# Substitutions in a nanobody against glutamate–tRNA ligase

Our target was glutamate–tRNA ligase from Eggerthellaceae, possibly just one domain of it.

Target sequence: MFDGPNVTLDEKSVAKVLTKEGARADEVLVAVRAILANESNPWECDPLQDACRALTETLDLKAKFIFQPIRVAVTGSQVSPPLFESIELMDRNDVVARIDYTLKTVFNK

Starting nanobody, numbered sequentially rather than by an antibody scheme: QVQLVESGGGLVQAGGSLRLSCAASGFTLSAYVVYWYRQAPGKEREWVAAISKKGTKTEYADSVKGRFTISRDNAKNTVYLQMNSLKPEDTAVYYCYVMSRYNYWGQGTQVTVSA

A model of the two together, with the target as the first chain:
Amino acid sequence: MFDGPNVTLDEKSVAKVLTKEGARADEVLVAVRAILANESNPWECDPLQDACRALTETLDLKAKFIFQPIRVAVTGSQVSPPLFESIELMDRNDVVARIDYTLKTVFNK
Amino acid sequence: QVQLVESGGGLVQAGGSLRLSCAASGFTLSAYVVYWYRQAPGKEREWVAAISKKGTKTEYADSVKGRFTISRDNAKNTVYLQMNSLKPEDTAVYYCYVMSRYNYWGQGTQVTVSA
């Protein structure tokens, strides 16, 4: 079975990061999806990280509220391999599919 | 049954070399990014290297760049870590890891580098 979209989401990480009051993780993941799905954005660690970090200004959230939801959605846990180095090594469509899976299963979107 | 099995560890003098292998059974390794981690006594597990599905892209922790080379042979369902210019600081249990639905870890192989 293709494992890209079927990441196992750690229940403690979901509670602490995704469904925590004030995290706005569904808004974050929707915005991140738009960045990562945009083929005009280079699929490279630094440009992707910079584009996602810019969401701190757009969404008025501190950096951890941007990056931790990405980490849980893409890797399944708060504890993971280096995030953007991992993303760079993955196929774009696989990463987007993991975000979509998380939005559907955690947020019913 | 799904397994990752590391091998190739041992005792080596500083400046020496070792080649670690990570063999997968029960699933096809070429579908995944594969990672090497290590854990020294009393320390947290730390990332060492990673390789893309086709082996065309690699990443390394700063502490091992230029000394370690990750590679894969998808026909043999195996990933390798060539470790050169070894230092005592490289002493650790080395694990391979596949970030998948099941988050597979191997059992680890001990590398000990003596002064």

Every structure and every effect on binding here was predicted by computer, not measured.

## 1. Val33Arg, Ile51Pro and Ser100Gly

We began with the starting nanobody as the template, meaning the best design so far. Its Val33, in CDR1, lay against target Leu89, while Ile51 in CDR2 grazed that leucine and Ser100 in CDR3 grazed target Asp3.

Against the target, this form was predicted to perform worse than the template. No reliable pose emerged. A charged arginine may suit the leucine poorly, though proline could also have distorted the backbone.

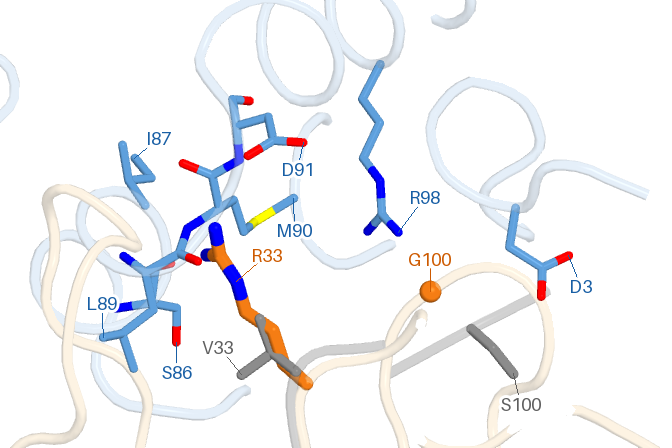
Val33Arg and Ser100Gly, overlaid on the earlier design's pose near target Asp3 and Leu89, with old side chains gray, new ones orange and target residues blue. The close-ups each come from a single predicted structure, whose polar contacts are dashed; only those that persist from model to model count as bonds in the text.

## 2. Tyr32Met, Tyr97Phe and Ser100Asn

The binder's Tyr32 rested on target Asp3 and hydrogen-bonded to it. Tyr97 only brushed target Pro81, and Ser100 brushed the aspartate.

With these substitutions, the modelled complex seemed about as tightly bound. Met32 found no lasting partner, but Phe97 settled on target Pro81, Asn100 met Asp3, and the binder's Lys57 formed a salt bridge with target Glu88. Gains and losses may have cancelled, and the template stayed.

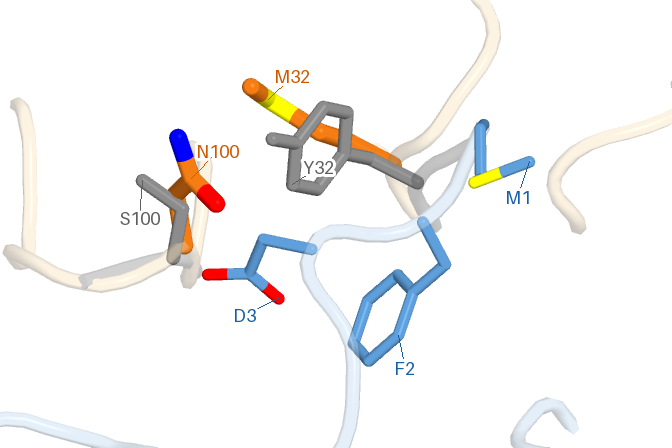
Ser100Asn and Tyr32Met beside target Met1, Phe2 and Asp3.

## 3. Tyr32His and Tyr102Ser

Here Tyr32 again gave up its hold on target Asp3, and CDR3 lost Tyr102, which hardly reached target Thr8.

The predicted change in binding was essentially none, so we kept the template. His32 leaned on target Phe2, and Ser102 remained marginal. One ring contact apparently made up for another.

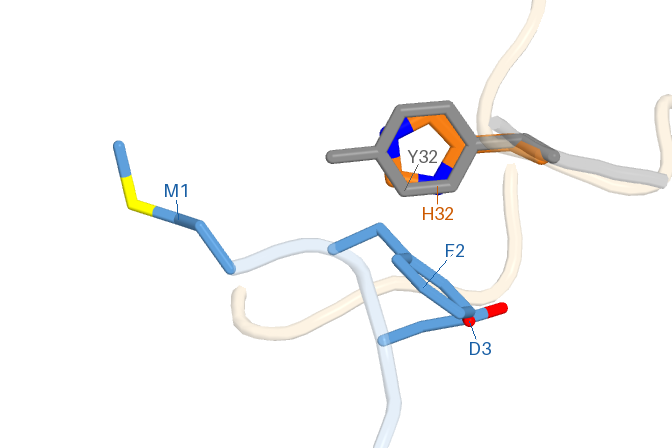
Tyr32His beside target Met1, Phe2 and Asp3.

## 4. Arg101Tyr and Tyr102Phe

In CDR3, the backbone of Arg101 hydrogen-bonded to target Thr8, which Tyr102 only skimmed.

With this pair, the binder was expected to grip about the same. Tyr101 traded the hydrogen bond for packing against target Phe2, and Phe102 stayed on the fringe. It looked like an even exchange, and neither was kept.

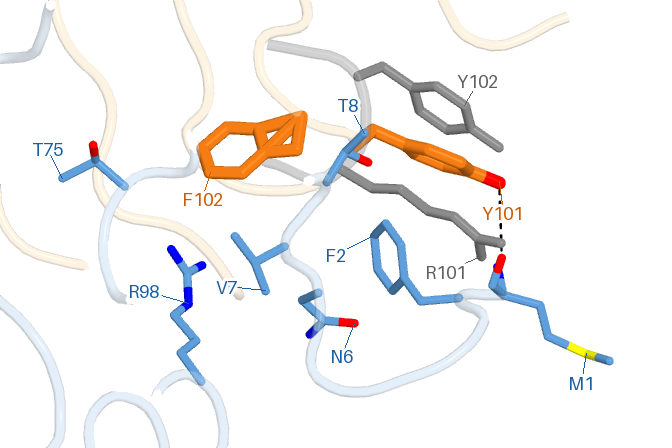
Arg101Tyr and Tyr102Phe near target Phe2, Thr8 and Thr75.

## 5. Lys57Phe and Met99Tyr

Lys57, in CDR2, lightly touched target Trp43, Glu88 and Leu89. Met99, in CDR3, sat against target Thr75.

Once the binder was altered, its predicted grip loosened, and the template stood. The model could not place this variant with confidence. Losing a positive charge near the glutamate might have hurt, as might burying a tyrosine hydroxyl.

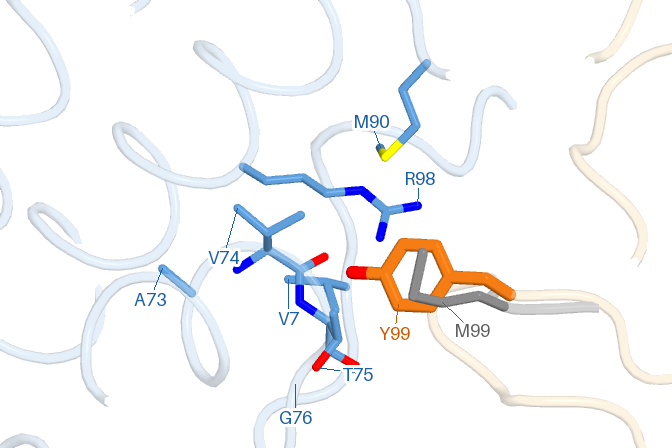
Met99Tyr, overlaid on the earlier design's pose near target Val74, Thr75 and Met90.

## 6. Val33Ile, Lys53Arg and Met99Phe

Now consider three established contacts. The binder's Val33 lay on target Leu89, its Lys53 formed salt bridges with target Asp91 and Asp94, and its Met99 met target Thr75.

This form was predicted to perform far better, and it became the template. Ile33 kept the leucine contact, Arg53 kept the salt bridges, and Phe99 reached target Pro81 as well as Thr75, although Arg101 lost its backbone hydrogen bond. Each substitution preserved the chemistry while adding size, which plausibly improved the fit. We could not divide the credit among them.

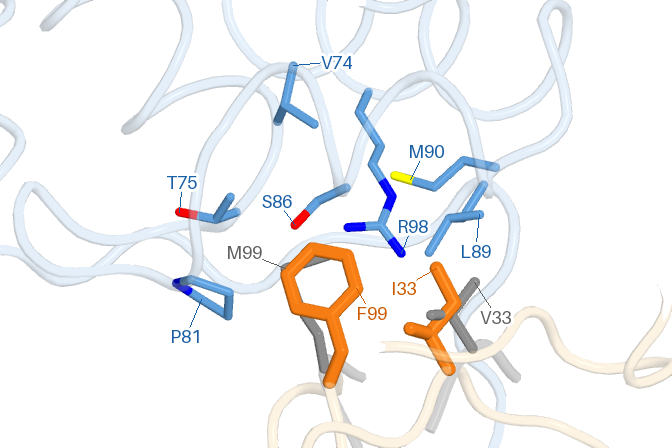
Met99Phe and Val33Ile among target Thr75, Pro81, Leu89 and Met90.

## 7. Ser100Asp and Tyr102Arg

Both of these CDR3 positions were peripheral. Ser100 skimmed target Met1 and Asp3, and Tyr102 skimmed only the methionine.

The modelled complex seemed more loosely bound, so the pair was dropped. Asp100 lay against target Asn6, and Arg102 just reached target Thr8. The contacts offered no clear explanation, though a new negative charge near target Asp3 may have been unfavorable.

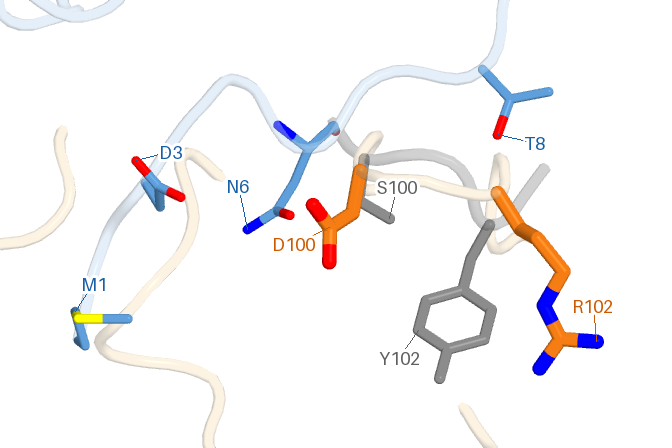
Ser100Asp and Tyr102Arg near target Met1, Asp3, Asn6 and Thr8.

## 8. Ile33Val and Tyr102Asn

This step returned Ile33, which rested on target Leu89, to valine. It also replaced Tyr102, at the edge of target Met1.

The computed change in binding was a large decrease, and we kept the template. There was no dependable pose. Since position 102 had tolerated serine and phenylalanine, suspicion fell on the lost methyl group at 33, but the asparagine could not be cleared.

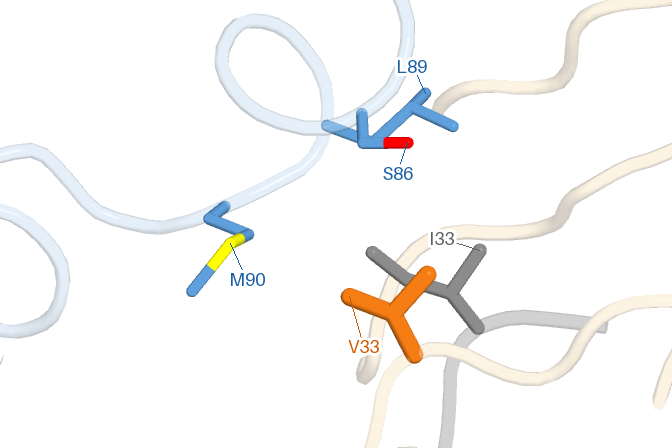
Ile33Val beside target Ser86, Leu89 and Met90.

## 9. Tyr35Phe, Ala50Gly and Phe99Leu

The binder's Tyr35 did two jobs, covering target Pro81 and hydrogen-bonding to target Ser86. Ala50 grazed target Leu89, and Phe99 spanned target Thr75 and Pro81.

This binder was predicted to grip far worse and was set aside. The pose shifted. Phe35 kept the proline contact but had no hydroxyl for the serine, Leu99 held only the threonine, and Gly50 remained marginal. New packing elsewhere apparently could not repay those losses.

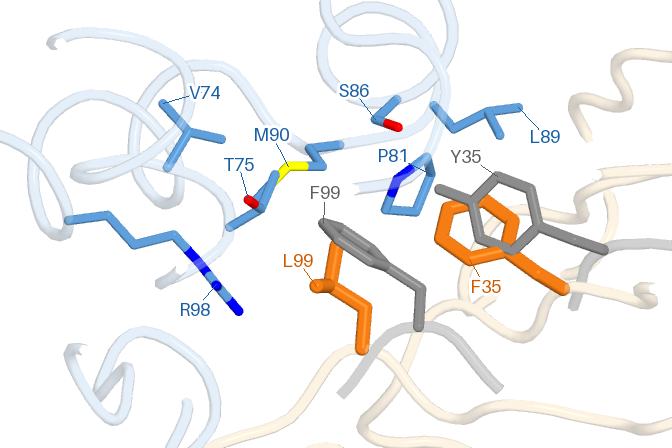
Phe99Leu and Tyr35Phe around target Thr75, Pro81 and Ser86.

## 10. Tyr35Met and Phe99Tyr

These substitutions changed both binder rings lying on target Pro81: Tyr35, which also bonded to target Ser86, and Phe99, which also touched target Thr75.

The predicted grip was greatly loosened, and the template stayed. No convincing pose was found. Methionine offered neither ring nor hydroxyl. Tyrosine at 99 had also accompanied a lost pose in step 5, hinting that its hydroxyl fitted poorly, though it was never tried alone.

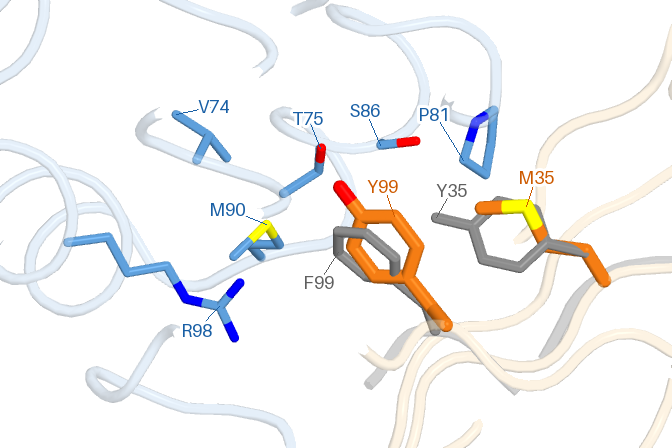
Phe99Tyr and Tyr35Met around target Thr75, Pro81 and Ser86.

## 11. Tyr35Phe and Ala50Met

Tyr35, the partner of target Pro81 and Ser86, lost just its hydroxyl here. Ala50, scarcely touching target Leu89, grew much longer.

Against the target, this form was predicted to perform far worse, and it was discarded. Its placement was uncertain. The missing hydrogen bond was a theme shared with steps 9 and 10, although Met50 may also have crowded the interface.

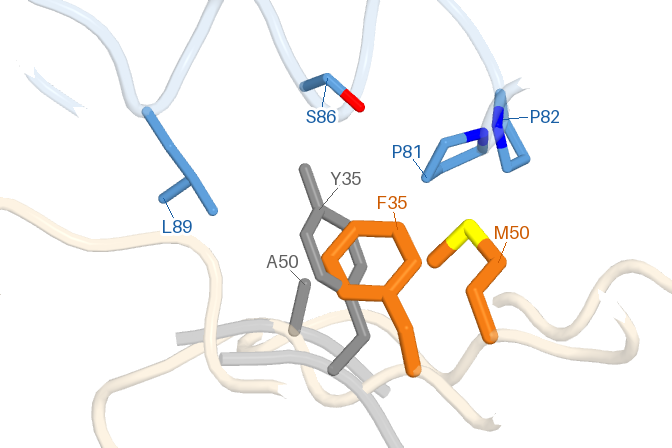
Tyr35Phe and Ala50Met near target Pro81, Pro82, Ser86 and Leu89.

## 12. Ser52Asn and Thr58Ala

In CDR2, Ser52 sat against target Leu89, while Thr58 only brushed it.

With this pair, the modelled complex seemed more tightly bound, giving us a new template. Asn52 stayed on the leucine, Ala58 grazed target Glu88 and Leu89, and the neighboring Lys57 now leaned on that glutamate. Perhaps the loop settled more snugly, but the contacts changed too little to say which substitution mattered.

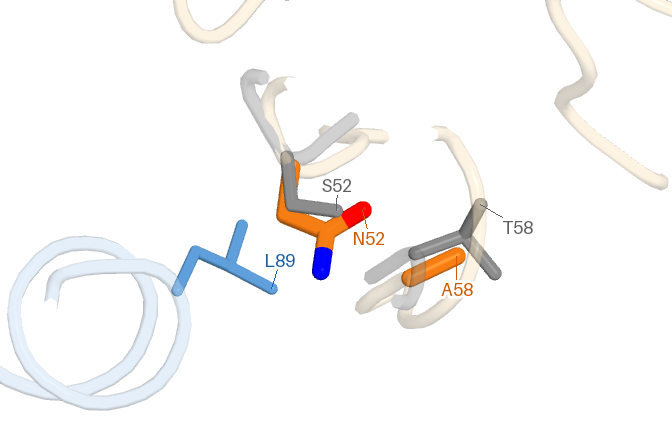
Ser52Asn and Thr58Ala beside target Leu89.

## 13. Ala31Tyr and Arg101Leu

Both old residues lay near the start of the target chain. Ala31, in CDR1, hardly reached target Phe2, and Arg101, in CDR3, hardly reached target Met1.

The predicted change in binding was an increase, and this became the template. Tyr31 packed against target Phe2 and made a backbone-to-backbone hydrogen bond with Asp3. The binder's Arg53 and the backbone of Ile33 also bonded to that target aspartate, while Tyr97 eased off target Pro81. Leu101 had no consistent partner. The new ring may have helped pin down the target's N-terminal loop, though its effect was not isolated.

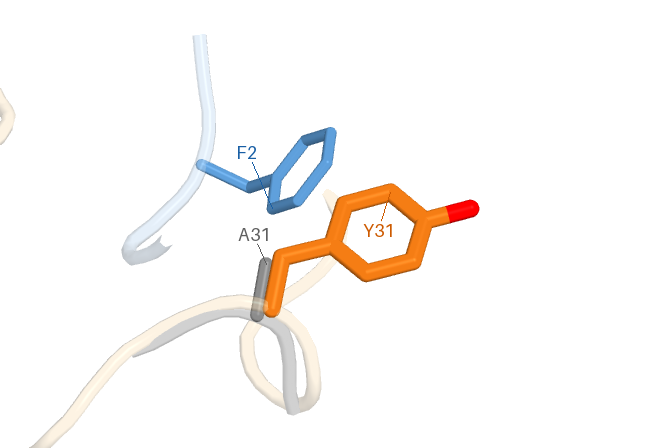
Ala31Tyr beside target Phe2.

## 14. Tyr32Thr and Ser100Thr

By now, the binder's Tyr32 covered target Met1 and Phe2 and hydrogen-bonded to the methionine's backbone. Ser100 hydrogen-bonded to target Asp3.

With these substitutions, the binder was expected to grip far worse, so neither was kept. Both threonines touched target Phe2, but the old residues' hydrogen bonds vanished, and Phe99 left target Ser80. Position 32 had been forgiving earlier, but may have become more demanding once this loop was closely engaged.

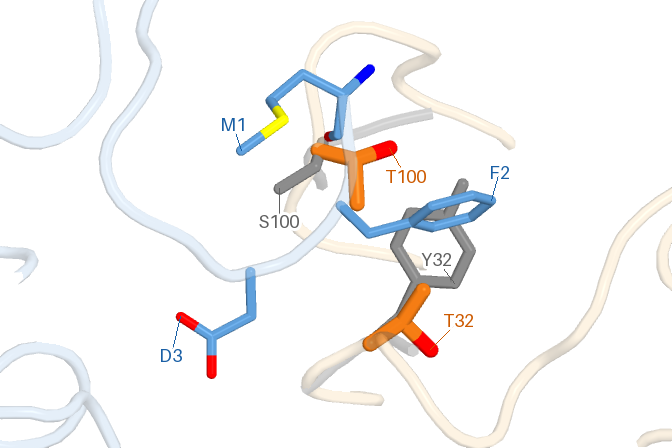
Tyr32Thr and Ser100Thr beside target Met1, Phe2 and Asp3.

## 15. Tyr97Trp and Phe99Arg

Back in CDR3, Tyr97 was just within reach of target Pro81, while Phe99 lay across target Thr75, Ser80 and Pro81.

The alteration sharply loosened the predicted grip, and the template held. Trp97 gained packing on the proline, but Arg99 retained only the threonine. A flexible, charged side chain was probably a poor replacement for a flat ring on this uncharged patch.

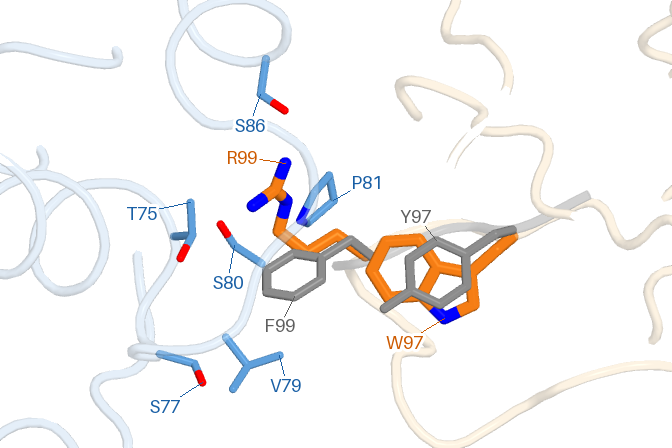
Phe99Arg and Tyr97Trp near target Thr75, Ser80 and Pro81.

## 16. Arg53Asp, Ala58Pro and Tyr97Glu

The binder's Arg53 formed salt bridges with target Asp91 and Asp94, and it both rested on target Asp3 and bonded to its backbone. Ala58 and Tyr97 merely skimmed target Leu89 and Pro81, respectively.

This form was predicted to perform far worse, and we left it behind. It had no trustworthy pose. Repulsion between Asp53 and the target's aspartates was the obvious suspect, though the proline and glutamate could have contributed.

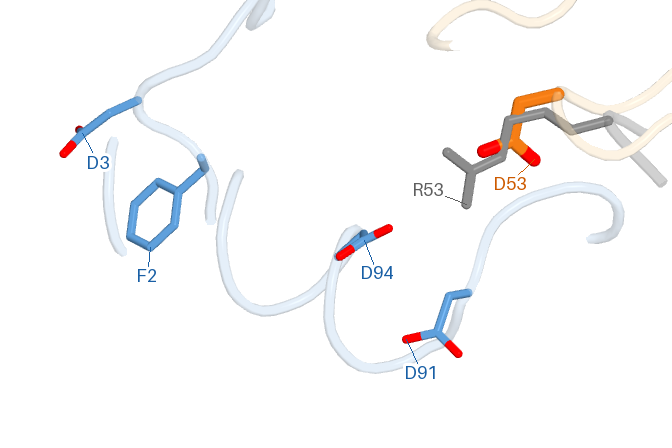
Arg53Asp near target Phe2, Asp3, Asp91 and Asp94.

## 17. Tyr31Leu, Ala58Thr and Phe99Arg

Tyr31 engaged target Phe2 and the backbone of Asp3, Ala58 grazed target Leu89, and Phe99 covered target Thr75, Ser80 and Pro81.

The modelled complex seemed much more loosely bound, so the template remained. Leu31 barely reached the target, Thr58 stayed peripheral, and Lys57 lost a salt bridge to target Glu88. Arg99 formed one with target Asp3, but sat near the like charge of target Arg98. That new ion pair apparently could not replace the lost aromatic packing.

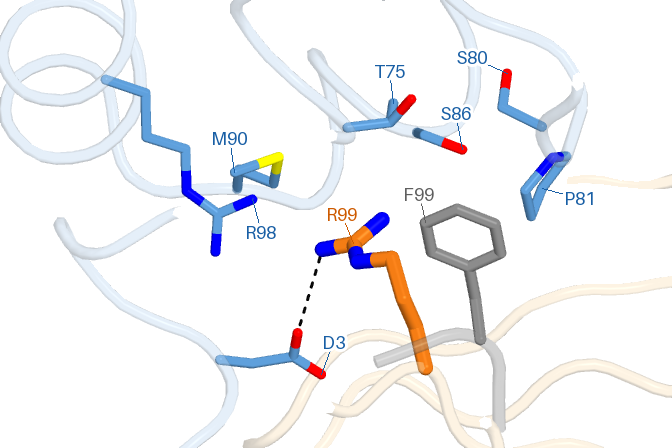
Phe99Arg among target Asp3, Thr75, Pro81 and Arg98.

## 18. Tyr32Asn, Tyr97Gln and Ser100Asn

Three amides replaced Tyr32, which held target Met1 and Phe2; Tyr97, which brushed target Pro81; and Ser100, which bonded to target Asp3.

The computed change in binding was a steep decrease, and none was kept. Asn32 and Gln97 made only glancing contact. Asn100 hydrogen-bonded to target Arg98 and the backbone of Phe2, but the binder's Arg53 and Lys57 lost their bonds to the target's backbone. The fresh polar contacts probably did not offset these losses and the missing ring at 32.

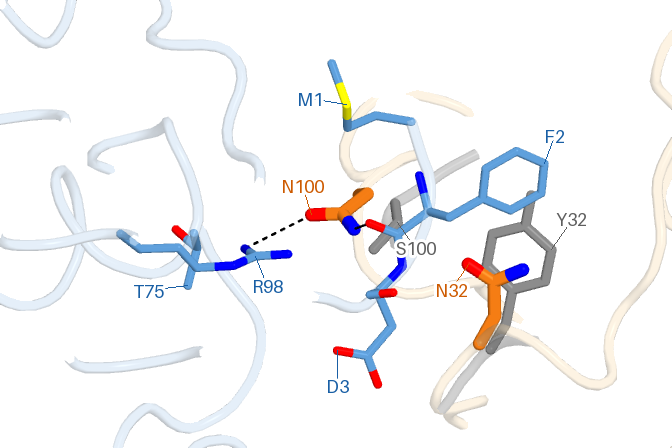
Tyr32Asn and Ser100Asn near target Met1, Phe2, Asp3 and Arg98.

## 19. Tyr32Lys, Tyr35Met and Ile51Val

Tyr32 lay on target Met1 and Phe2, Tyr35 engaged target Pro81 and Ser86, and Ile51 only grazed target Leu89.

With these substitutions, the binder was predicted to grip far worse, and the template was unchanged. The model found no secure pose. Both tyrosines had supplied packing and hydrogen bonding, so their removal seemed a likelier cause than the small trim at 51.

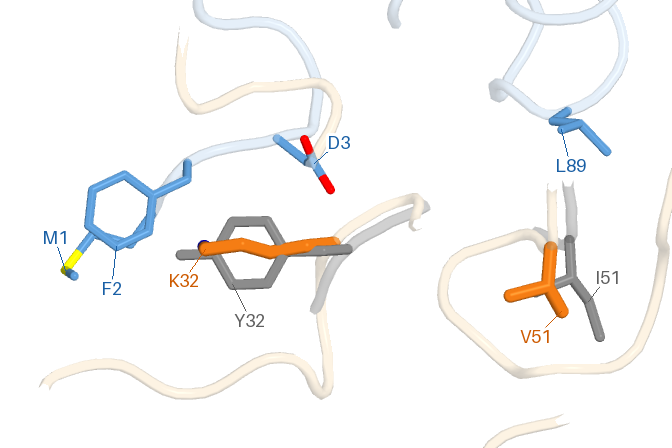
Tyr32Lys and Ile51Val near target Met1, Phe2, Asp3 and Leu89.

## What this target wants from a binder

The best design came from step 13 and carried Ala31Tyr, Val33Ile, Ser52Asn, Lys53Arg, Thr58Ala, Met99Phe and Arg101Leu. It was predicted to bind far better than the start, with moderate confidence in the modelled interface.

Final sequence: QVQLVESGGGLVQAGGSLRLSCAASGFTLSYYIVYWYRQAPGKEREWVAAINRKGTKAEYADSVKGRFTISRDNAKNTVYLQMNSLKPEDTAVYYCYVFSLYNYWGQGTQVTVSA

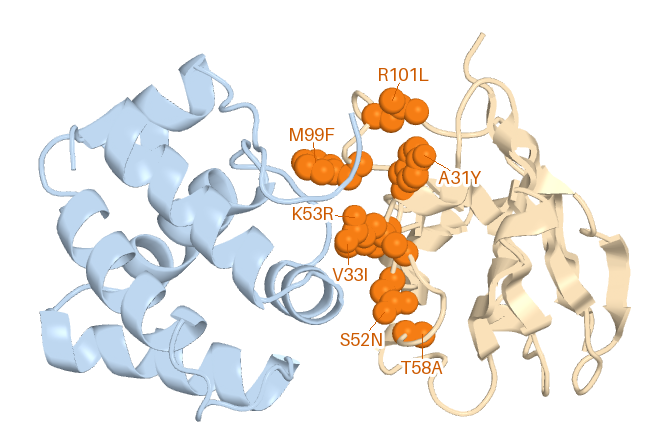
The whole final complex, with the target pale blue, the binder pale orange and side chains that differ from the start as orange spheres.

So what should we take away? Substitutions always came in groups, so these are patterns rather than isolated effects. At the center, the predictions favored Tyr35, with a ring for target Pro81 and a hydroxyl for Ser86, and Phe99, lying across target Thr75, Ser80 and Pro81. They favored the branched, nonpolar Ile33 against target Leu89, with Asn52 alongside, and retained framework Trp47 on target Pro82 and Glu85.

At the acidic patches, they favored positive charge: Arg53 for target Asp91 and Asp94, and Lys57 for target Glu88. At the target's N-terminal loop, they favored aromatic Tyr31 and Tyr32 around Phe2, with the binder's small, polar Ser100 bonding to target Asp3.

The predictions argued against acids at binder positions 53 and 100, arginine or tyrosine at 99, and losing the hydroxyl at 35. Once the target's N-terminal loop was engaged, they also disfavored giving up the rings at 31 and 32.